Substitutions in a nanobody modelled against a bacterial EndoU nuclease domain

A phenylalanine on a β-strand, flanked by an aspartate and an isoleucine, marked the centre of the site studied on an EndoU nuclease domain-containing protein from Flavobacteriaceae. All structures were computed, and every statement about binding rests on calculation rather than experiment.

Target sequence: MLPRNWSLERIKEEVAWVYENTVAKGVDPDFINSKGHKFYDGLTSEKSFRIRIEIKNENIINAHPKL

Starting nanobody: QVQLVESGGGLVQPGGRLRLSCAASGFDFRAHSMQWYRQSPGTERELVAAIGRRIDMTDYGDSVKGRFTISRDNAKTTVYLEMNSLKPEDTATYYCSAIVNLRLYWGRGTQVTVSS

The predicted pose of the binder on its target:
Amino acid sequence: MLPRNWSLERIKEEVAWVYENTVAKGVDPDFINSKGHKFYDGLTSEKSFRIRIEIKNENIINAHPKL
Amino acid sequence: QVQLVESGGGLVQPGGRLRLSCAASGFDFRAHSMQWYRQSPGTERELVAAIGRRIDMTDYGDSVKGRFTISRDNAKTTVYLEMNSLKPEDTATYYCSAIVNLRLYWGRGTQVTVSS
């Protein structure tokens, strides 16, 4: 679960941060599912936890905290 | 240099079992996700099973769920596909694959033939 005091805008900023520090830097995916969607686990800007992002056709289609 | 070498294919009767192996070398195996694909003549390759670089994630194509199991042994740098309850429609060349430095690599493939 994301921090309860985060605004929607903070959530978007942190997801973009993860994208910029994984996908945009040419990191290999952590997982590829049966539909060919790529998954990346990246630290938040404060390095407090990881967010897993799901990529379809270069677009982020899902993001959630990695337990 | 990245190398993926599949083995364990063969001829088997319907309902049979096979275990495929893929020996990997030339990259940091434990840091990469691994997949099995298959292809029959005249068709596109289809994903059969996938395992994450951390072993807590797996996924399967719908036609093989409940029958096939992917696993990996990081010490042996090997990924496996356990195939149970084999059917004639499972007949295909099976390929091990990985993305390494944003490039998709394939092995030569191993033939699985399911015939009565």

Both chains were numbered sequentially, without an antibody numbering scheme. In the starting model, nanobody Ala50, Met57 and Asp59 surrounded that phenylalanine, target Phe31, while nanobody Arg53 paired with target Asp30. Nanobody His32, Asn101 and Leu102 hydrogen-bonded to target Asp28 in the preceding loop. All substitutions were in the nanobody, and each variant was compared with its parent, the best design up to that point.

Ile99Leu, in CDR3, left predicted binding essentially unchanged. Leucine lay against target Pro29 and Ile32 just as its isomer had, and the starting design remained the parent.

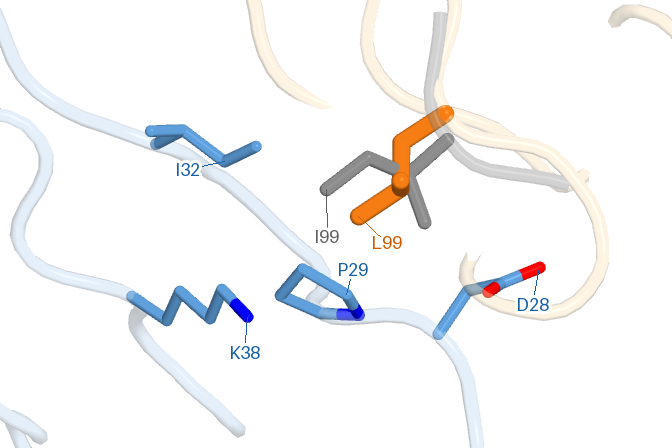
Ile99Leu near target Pro29 and Ile32, with the old side chain gray, the new one orange and target residues blue. Only one of the repeated predictions is pictured each time, with dashes for its possible hydrogen bonds; the discussion ignores those that don't recur across predictions.

Gly52Lys, in CDR2, was predicted to bind far worse. Glycine had grazed target Asp30 and Phe31, whereas the variant could not be placed reliably. A long, charged side chain probably lacked room so close to the strand.

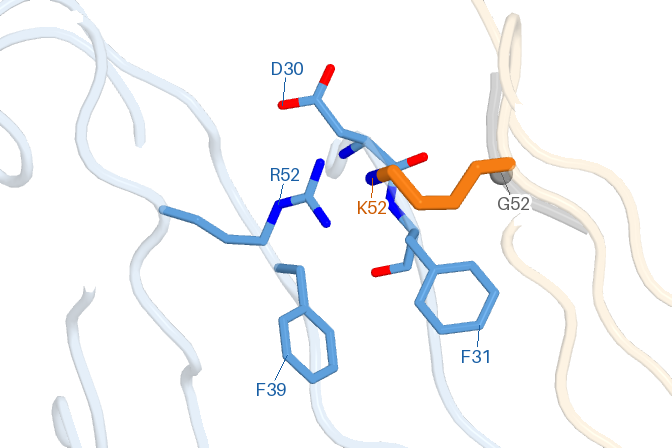
Gly52Lys, overlaid on the parent's pose, near target Asp30, Phe31 and Arg52.

Ser33Tyr, in CDR1, was expected to reduce affinity. Serine had lightly touched the target from Pro29 to Ile32. Tyrosine gave no dependable binding pose, perhaps because its rigid ring was too large for that space.

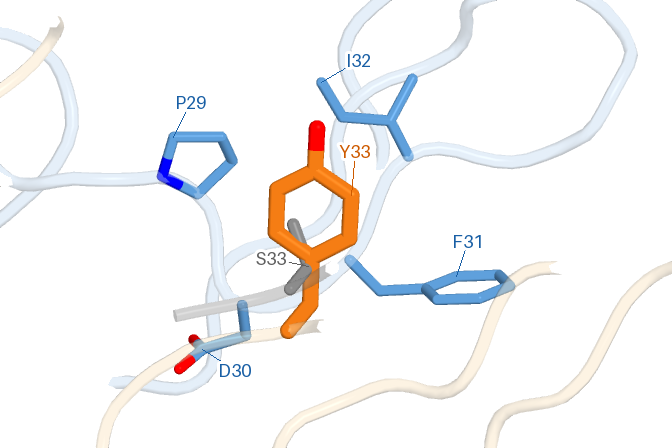
Ser33Tyr beside target Pro29, Asp30, Phe31 and Ile32.

Gly52Ser, Arg54Ser and Ile99Leu together scored about level with the parent and were not kept. Ser52 gained packing against target Phe31, while Leu99 held target Pro29 but lost Ile32. Replacing Arg54 removed both a salt bridge to target Asp41 and a like-charge approach to target Arg50, although nanobody Arg53 now neared Arg50 instead. Nanobody Asp56 gained a salt bridge to target Arg52. Gains and losses apparently cancelled.

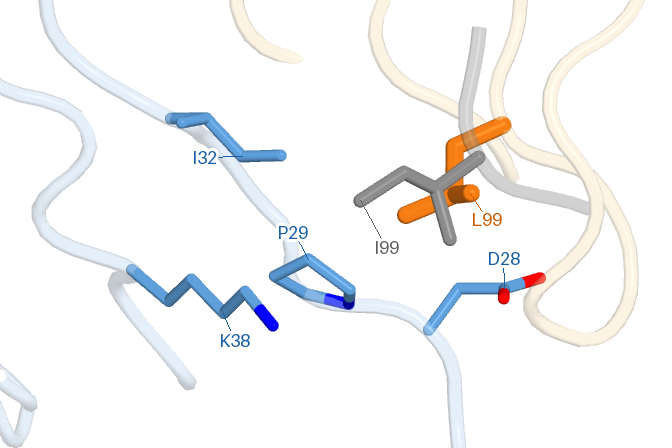
Ile99Leu near target Asp28, Pro29, Ile32 and Lys38.

Ser33Leu was predicted to bind better and became the parent. Leucine packed against target Pro29, Asp30, Phe31 and Ile32, which serine had only brushed, though nanobody Ile99 lost its packing on Pro29 and Ile32. A medium-sized aliphatic side chain seemed to fill this largely nonpolar space, which serine underfilled and tyrosine may have crowded.

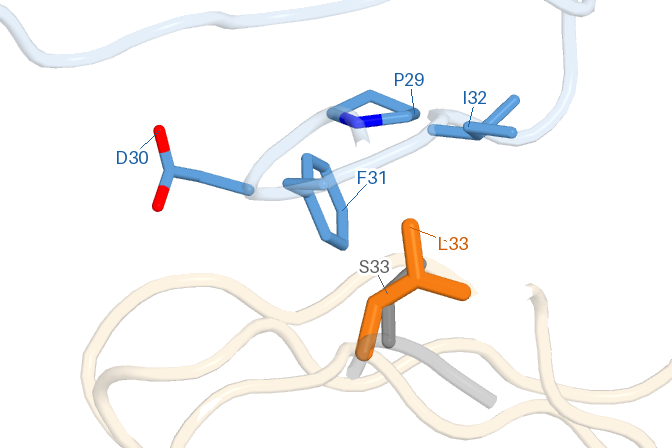
Ser33Leu beside target Pro29, Asp30, Phe31 and Ile32.

Gly52Ser, Arg54Ser and Ile99Leu, now combined with Leu33, were expected to enhance affinity, and all three were carried forward. Ser52 again met target Phe31, and nanobody Asp56 again paired with target Arg52. In this parent, Arg54 had lain near target Arg52 with no salt bridge to offset the repulsion, and Ile99 had made only glancing contacts. Serine removed the like charge, and Leu99 regained target Pro29. The same set thus seemed to have less to lose in this background, although no single substitution could be credited.

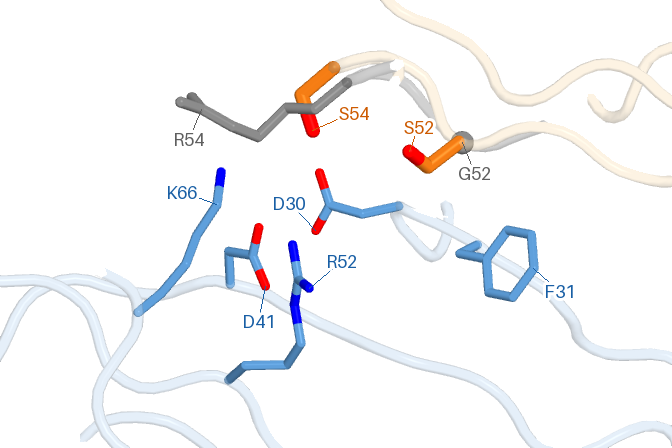
Arg54Ser and Gly52Ser near target Asp30, Phe31, Asp41, Arg52 and Lys66.

Arg53Ser, Asp59Asn and Val100Pro gave a variant expected to be a much weaker binder, with no reliable pose. Arg53 had formed a salt bridge and a backbone hydrogen bond with target Asp30. Asp59 had packed on target Phe31, Asn33 and Ser34 and hydrogen-bonded to both the backbone and side chain of Ser34. Val100 had scarcely reached target Asp28. Either lost charge, or proline's constraint on CDR3, could have been responsible.

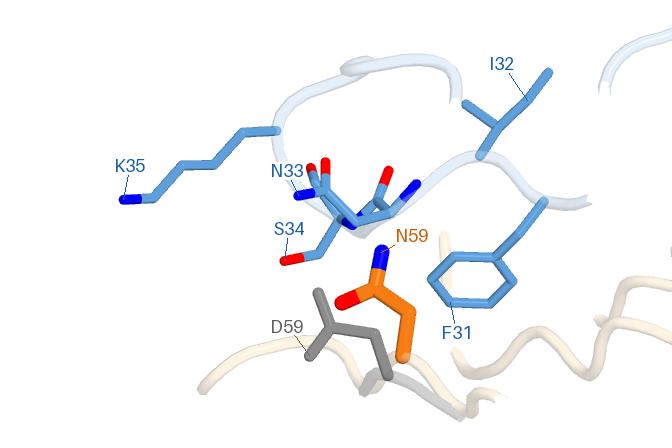
Asp59Asn, overlaid on the parent's pose, near target Phe31, Asn33 and Ser34.

With Ser52Lys, Asp59Asn and Leu99Asp, predicted binding was far worse, and the complex was again uncertain. Lysine at 52 had already been unfavorable alone. Asn59 altered the hydrogen-bonding partner of target Ser34, and Asp99 put a charge where leucine had covered nonpolar target Pro29.

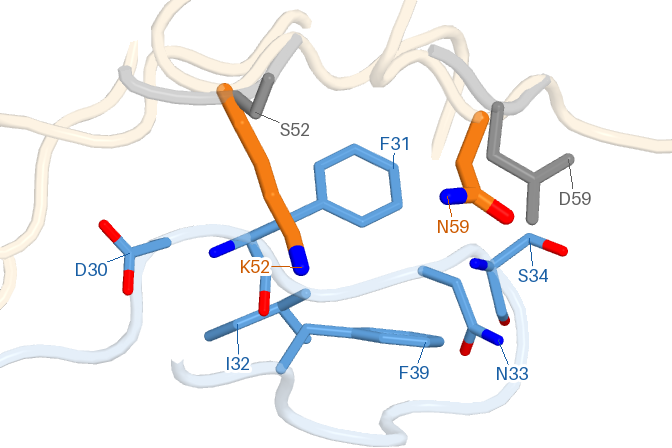
Asp59Asn and Ser52Lys, overlaid on the parent's pose, near target Phe31, Asn33 and Ser34.

Asp28Thr, in the nanobody's CDR1, was neutral by the score and was not retained. Neither side chain made steady contact with the target. The salt bridge from nanobody Asp56 to target Lys66 disappeared at no evident cost.

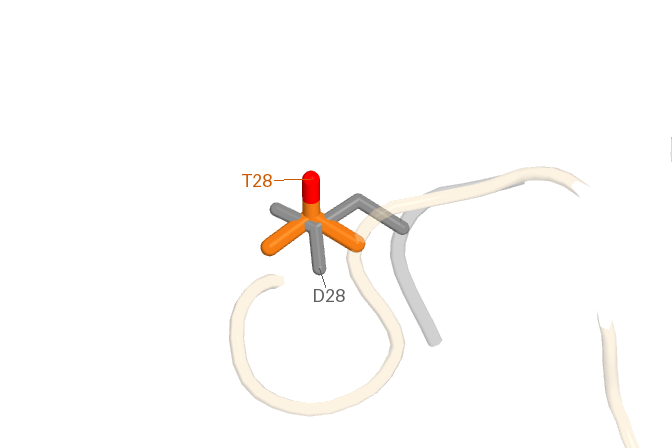
Nanobody Asp28Thr, with no target residue close enough to be drawn.

His32Tyr, Ala50Val and Ser52Asp were jointly expected to reduce affinity sharply, and no convincing pose emerged. His32 had hydrogen-bonded to target Asp28, while Ala50 and Ser52 had fitted against target Phe31. Larger side chains may have crowded that ring, and Asp52 may have been repelled by target Asp30.

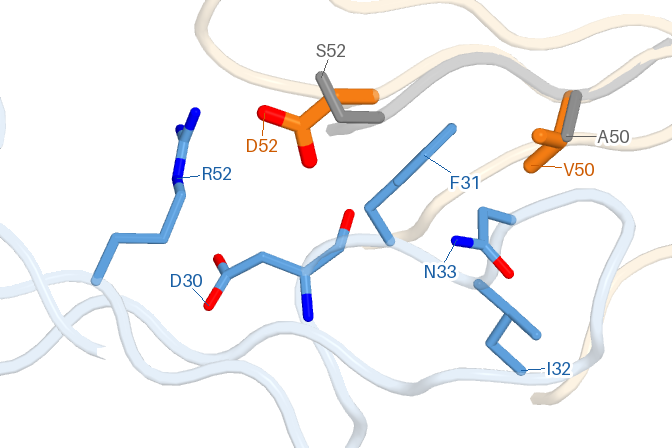
Ser52Asp and Ala50Val, overlaid on the parent's pose, near target Asp30, Phe31 and Ile32.

Ile55Gly in CDR2, with Arg103Lys and Leu104Thr in CDR3, was superior by the score, and this variant became the parent. None of these positions contacted the target steadily before or after, so the contacts did not explain the gain.

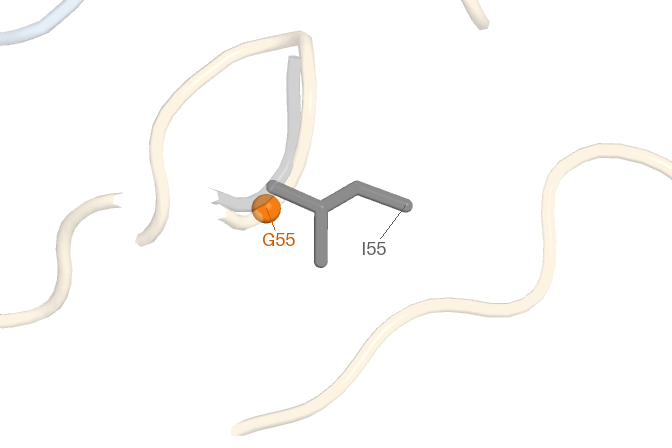
Ile55Gly, with no target residue close enough to be drawn.

Ser52Ile was predicted to bind far worse. Serine's packing on target Phe31 gave way to an unresolved pose. Since both nonpolar isoleucine and charged lysine were unfavorable here on their own, size was the likely limit.

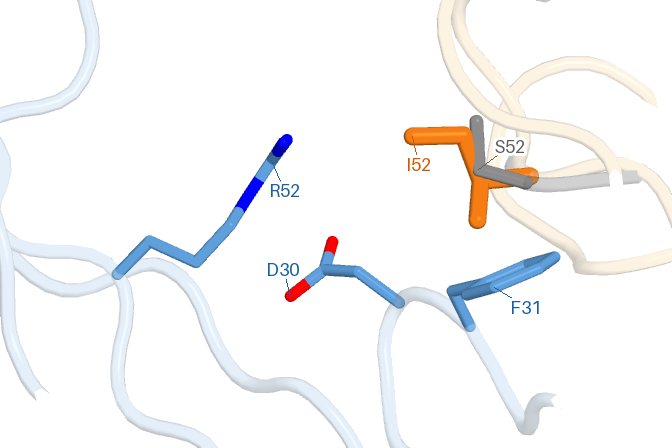
Ser52Ile, overlaid on the parent's pose, near target Asp30, Phe31 and Arg52.

The combination of Arg53Leu, Asp56Ala and Asp59Leu was far inferior by the score and could not be positioned with confidence. These nonpolar side chains could replace neither the salt bridges to target Asp30 and Arg52 nor the hydrogen bonds to target Ser34. Their separate costs were unknown.

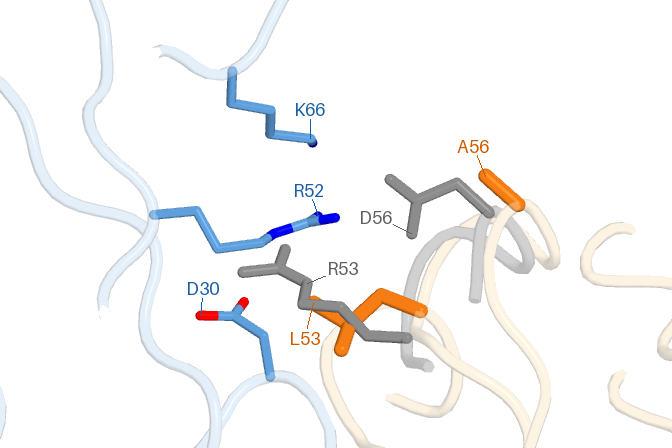
Arg53Leu and Asp56Ala, overlaid on the parent's pose, near target Asp30, Arg52 and Lys66.

Leu33Ser, Ser52Gly and Arg53Ser produced what was expected to be a much weaker binder. The two reversions reduced packing on the target's Pro29 to Ile32 stretch to light contact, and nanobody Asp59 slipped off target Phe31. Ser53 kept the backbone hydrogen bond to target Asp30 and made another, but lost the salt bridge and packing. These bonds, and new packing of nanobody His32 on target Asp28, apparently did not compensate.

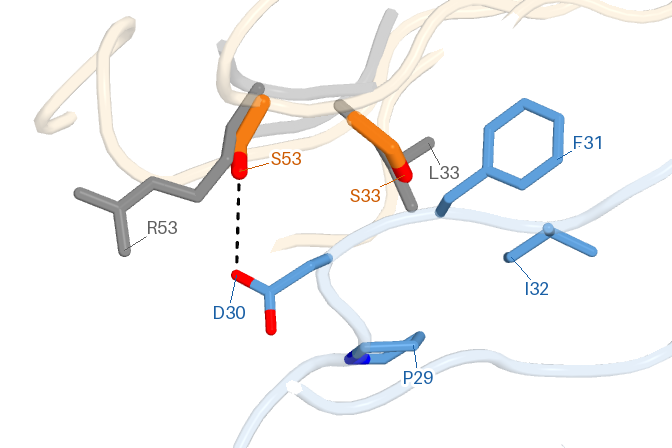
Leu33Ser and Arg53Ser beside target Pro29, Asp30, Phe31 and Ile32.

Leu33Ala, Ala50Ile and Asn101Lys were expected to lower affinity greatly. Ala33 only skimmed target Asp30 and Phe31. Ile50 reached beyond Phe31 to target Ile32 and Asn33, but nanobody Asp59 lost its packing on Phe31 and Asn33, possibly through displacement. Lys101 preserved the backbone hydrogen bond to target Asp28, while nanobody Leu102 left target Gly26 and nanobody Arg53 approached the like-charged target Arg50. Added bulk at 50 did not appear to replace that lost at 33.

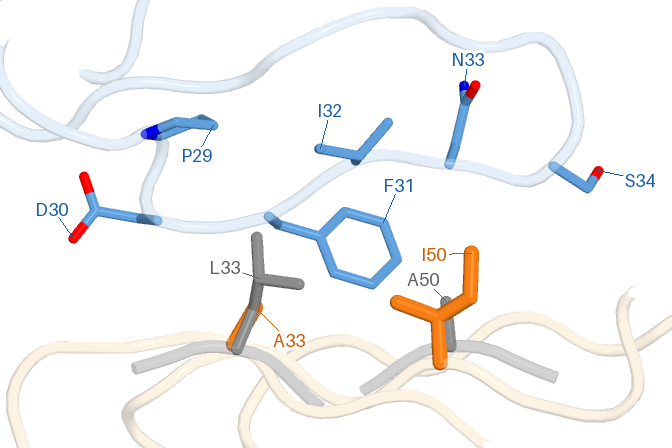
Leu33Ala and Ala50Ile along the target from Pro29 to Ser34.

Met57Asn, Val100His and Asn101Tyr were predicted to bind far worse, without a trustworthy pose. Met57 had lain against target Phe31, Phe39 and Arg52, a partly aromatic surface that short, polar asparagine would probably cover poorly. The two new rings in CDR3 may also have disturbed the backbone hydrogen bond from position 101 to target Asp28.

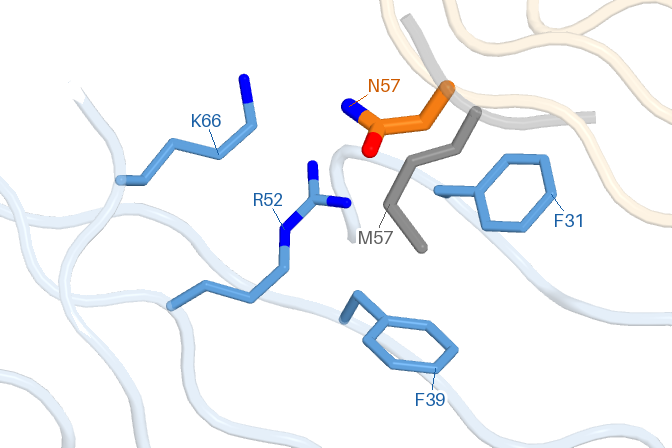
Met57Asn, overlaid on the parent's pose, near target Phe31, Phe39 and Arg52.

The best design overall carried Ser33Leu, Gly52Ser, Arg54Ser, Ile55Gly, Ile99Leu, Arg103Lys and Leu104Thr. It had a confidently modelled interface and was predicted to bind far better than the starting nanobody.

Final nanobody: QVQLVESGGGLVQPGGRLRLSCAASGFDFRAHLMQWYRQSPGTERELVAAISRSGDMTDYGDSVKGRFTISRDNAKTTVYLEMNSLKPEDTATYYCSALVNLKTYWGRGTQVTVSS

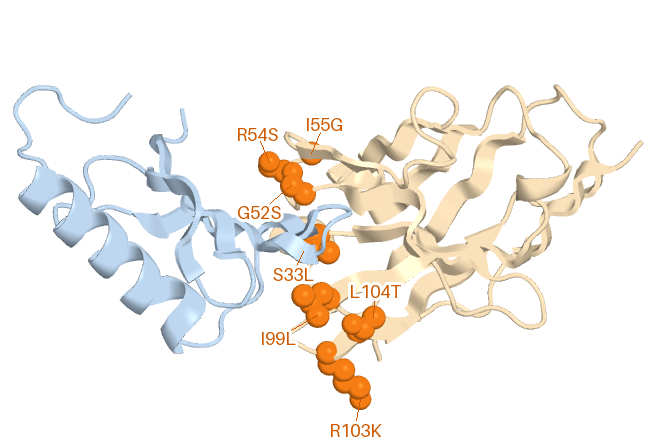
The final complex, with the target pale blue, the nanobody pale orange and side chains that differ from the start as orange spheres.

The predictions favored close packing around target Pro29 to Ile32. The clearest requirements, isolated by single substitutions, were a medium aliphatic side chain at nanobody position 33 and a small one at 52. Ala50 and Met57 completed the surround of target Phe31, and Leu99 covered target Pro29. The favored polar arrangement placed nanobody Arg53 against target Asp30, Asp56 against target Arg52 and Asp59 against target Ser34, with His32 and the backbone of 101 and 102 bonding to target Asp28. Changes to those polar positions were tested only in combination, if at all. The predictions argued against tyrosine at 33 and bulk at 52 and, less directly, against shrinking Leu33, stripping the CDR2 polar contacts or leaving an unpaired positive charge near the target's arginines.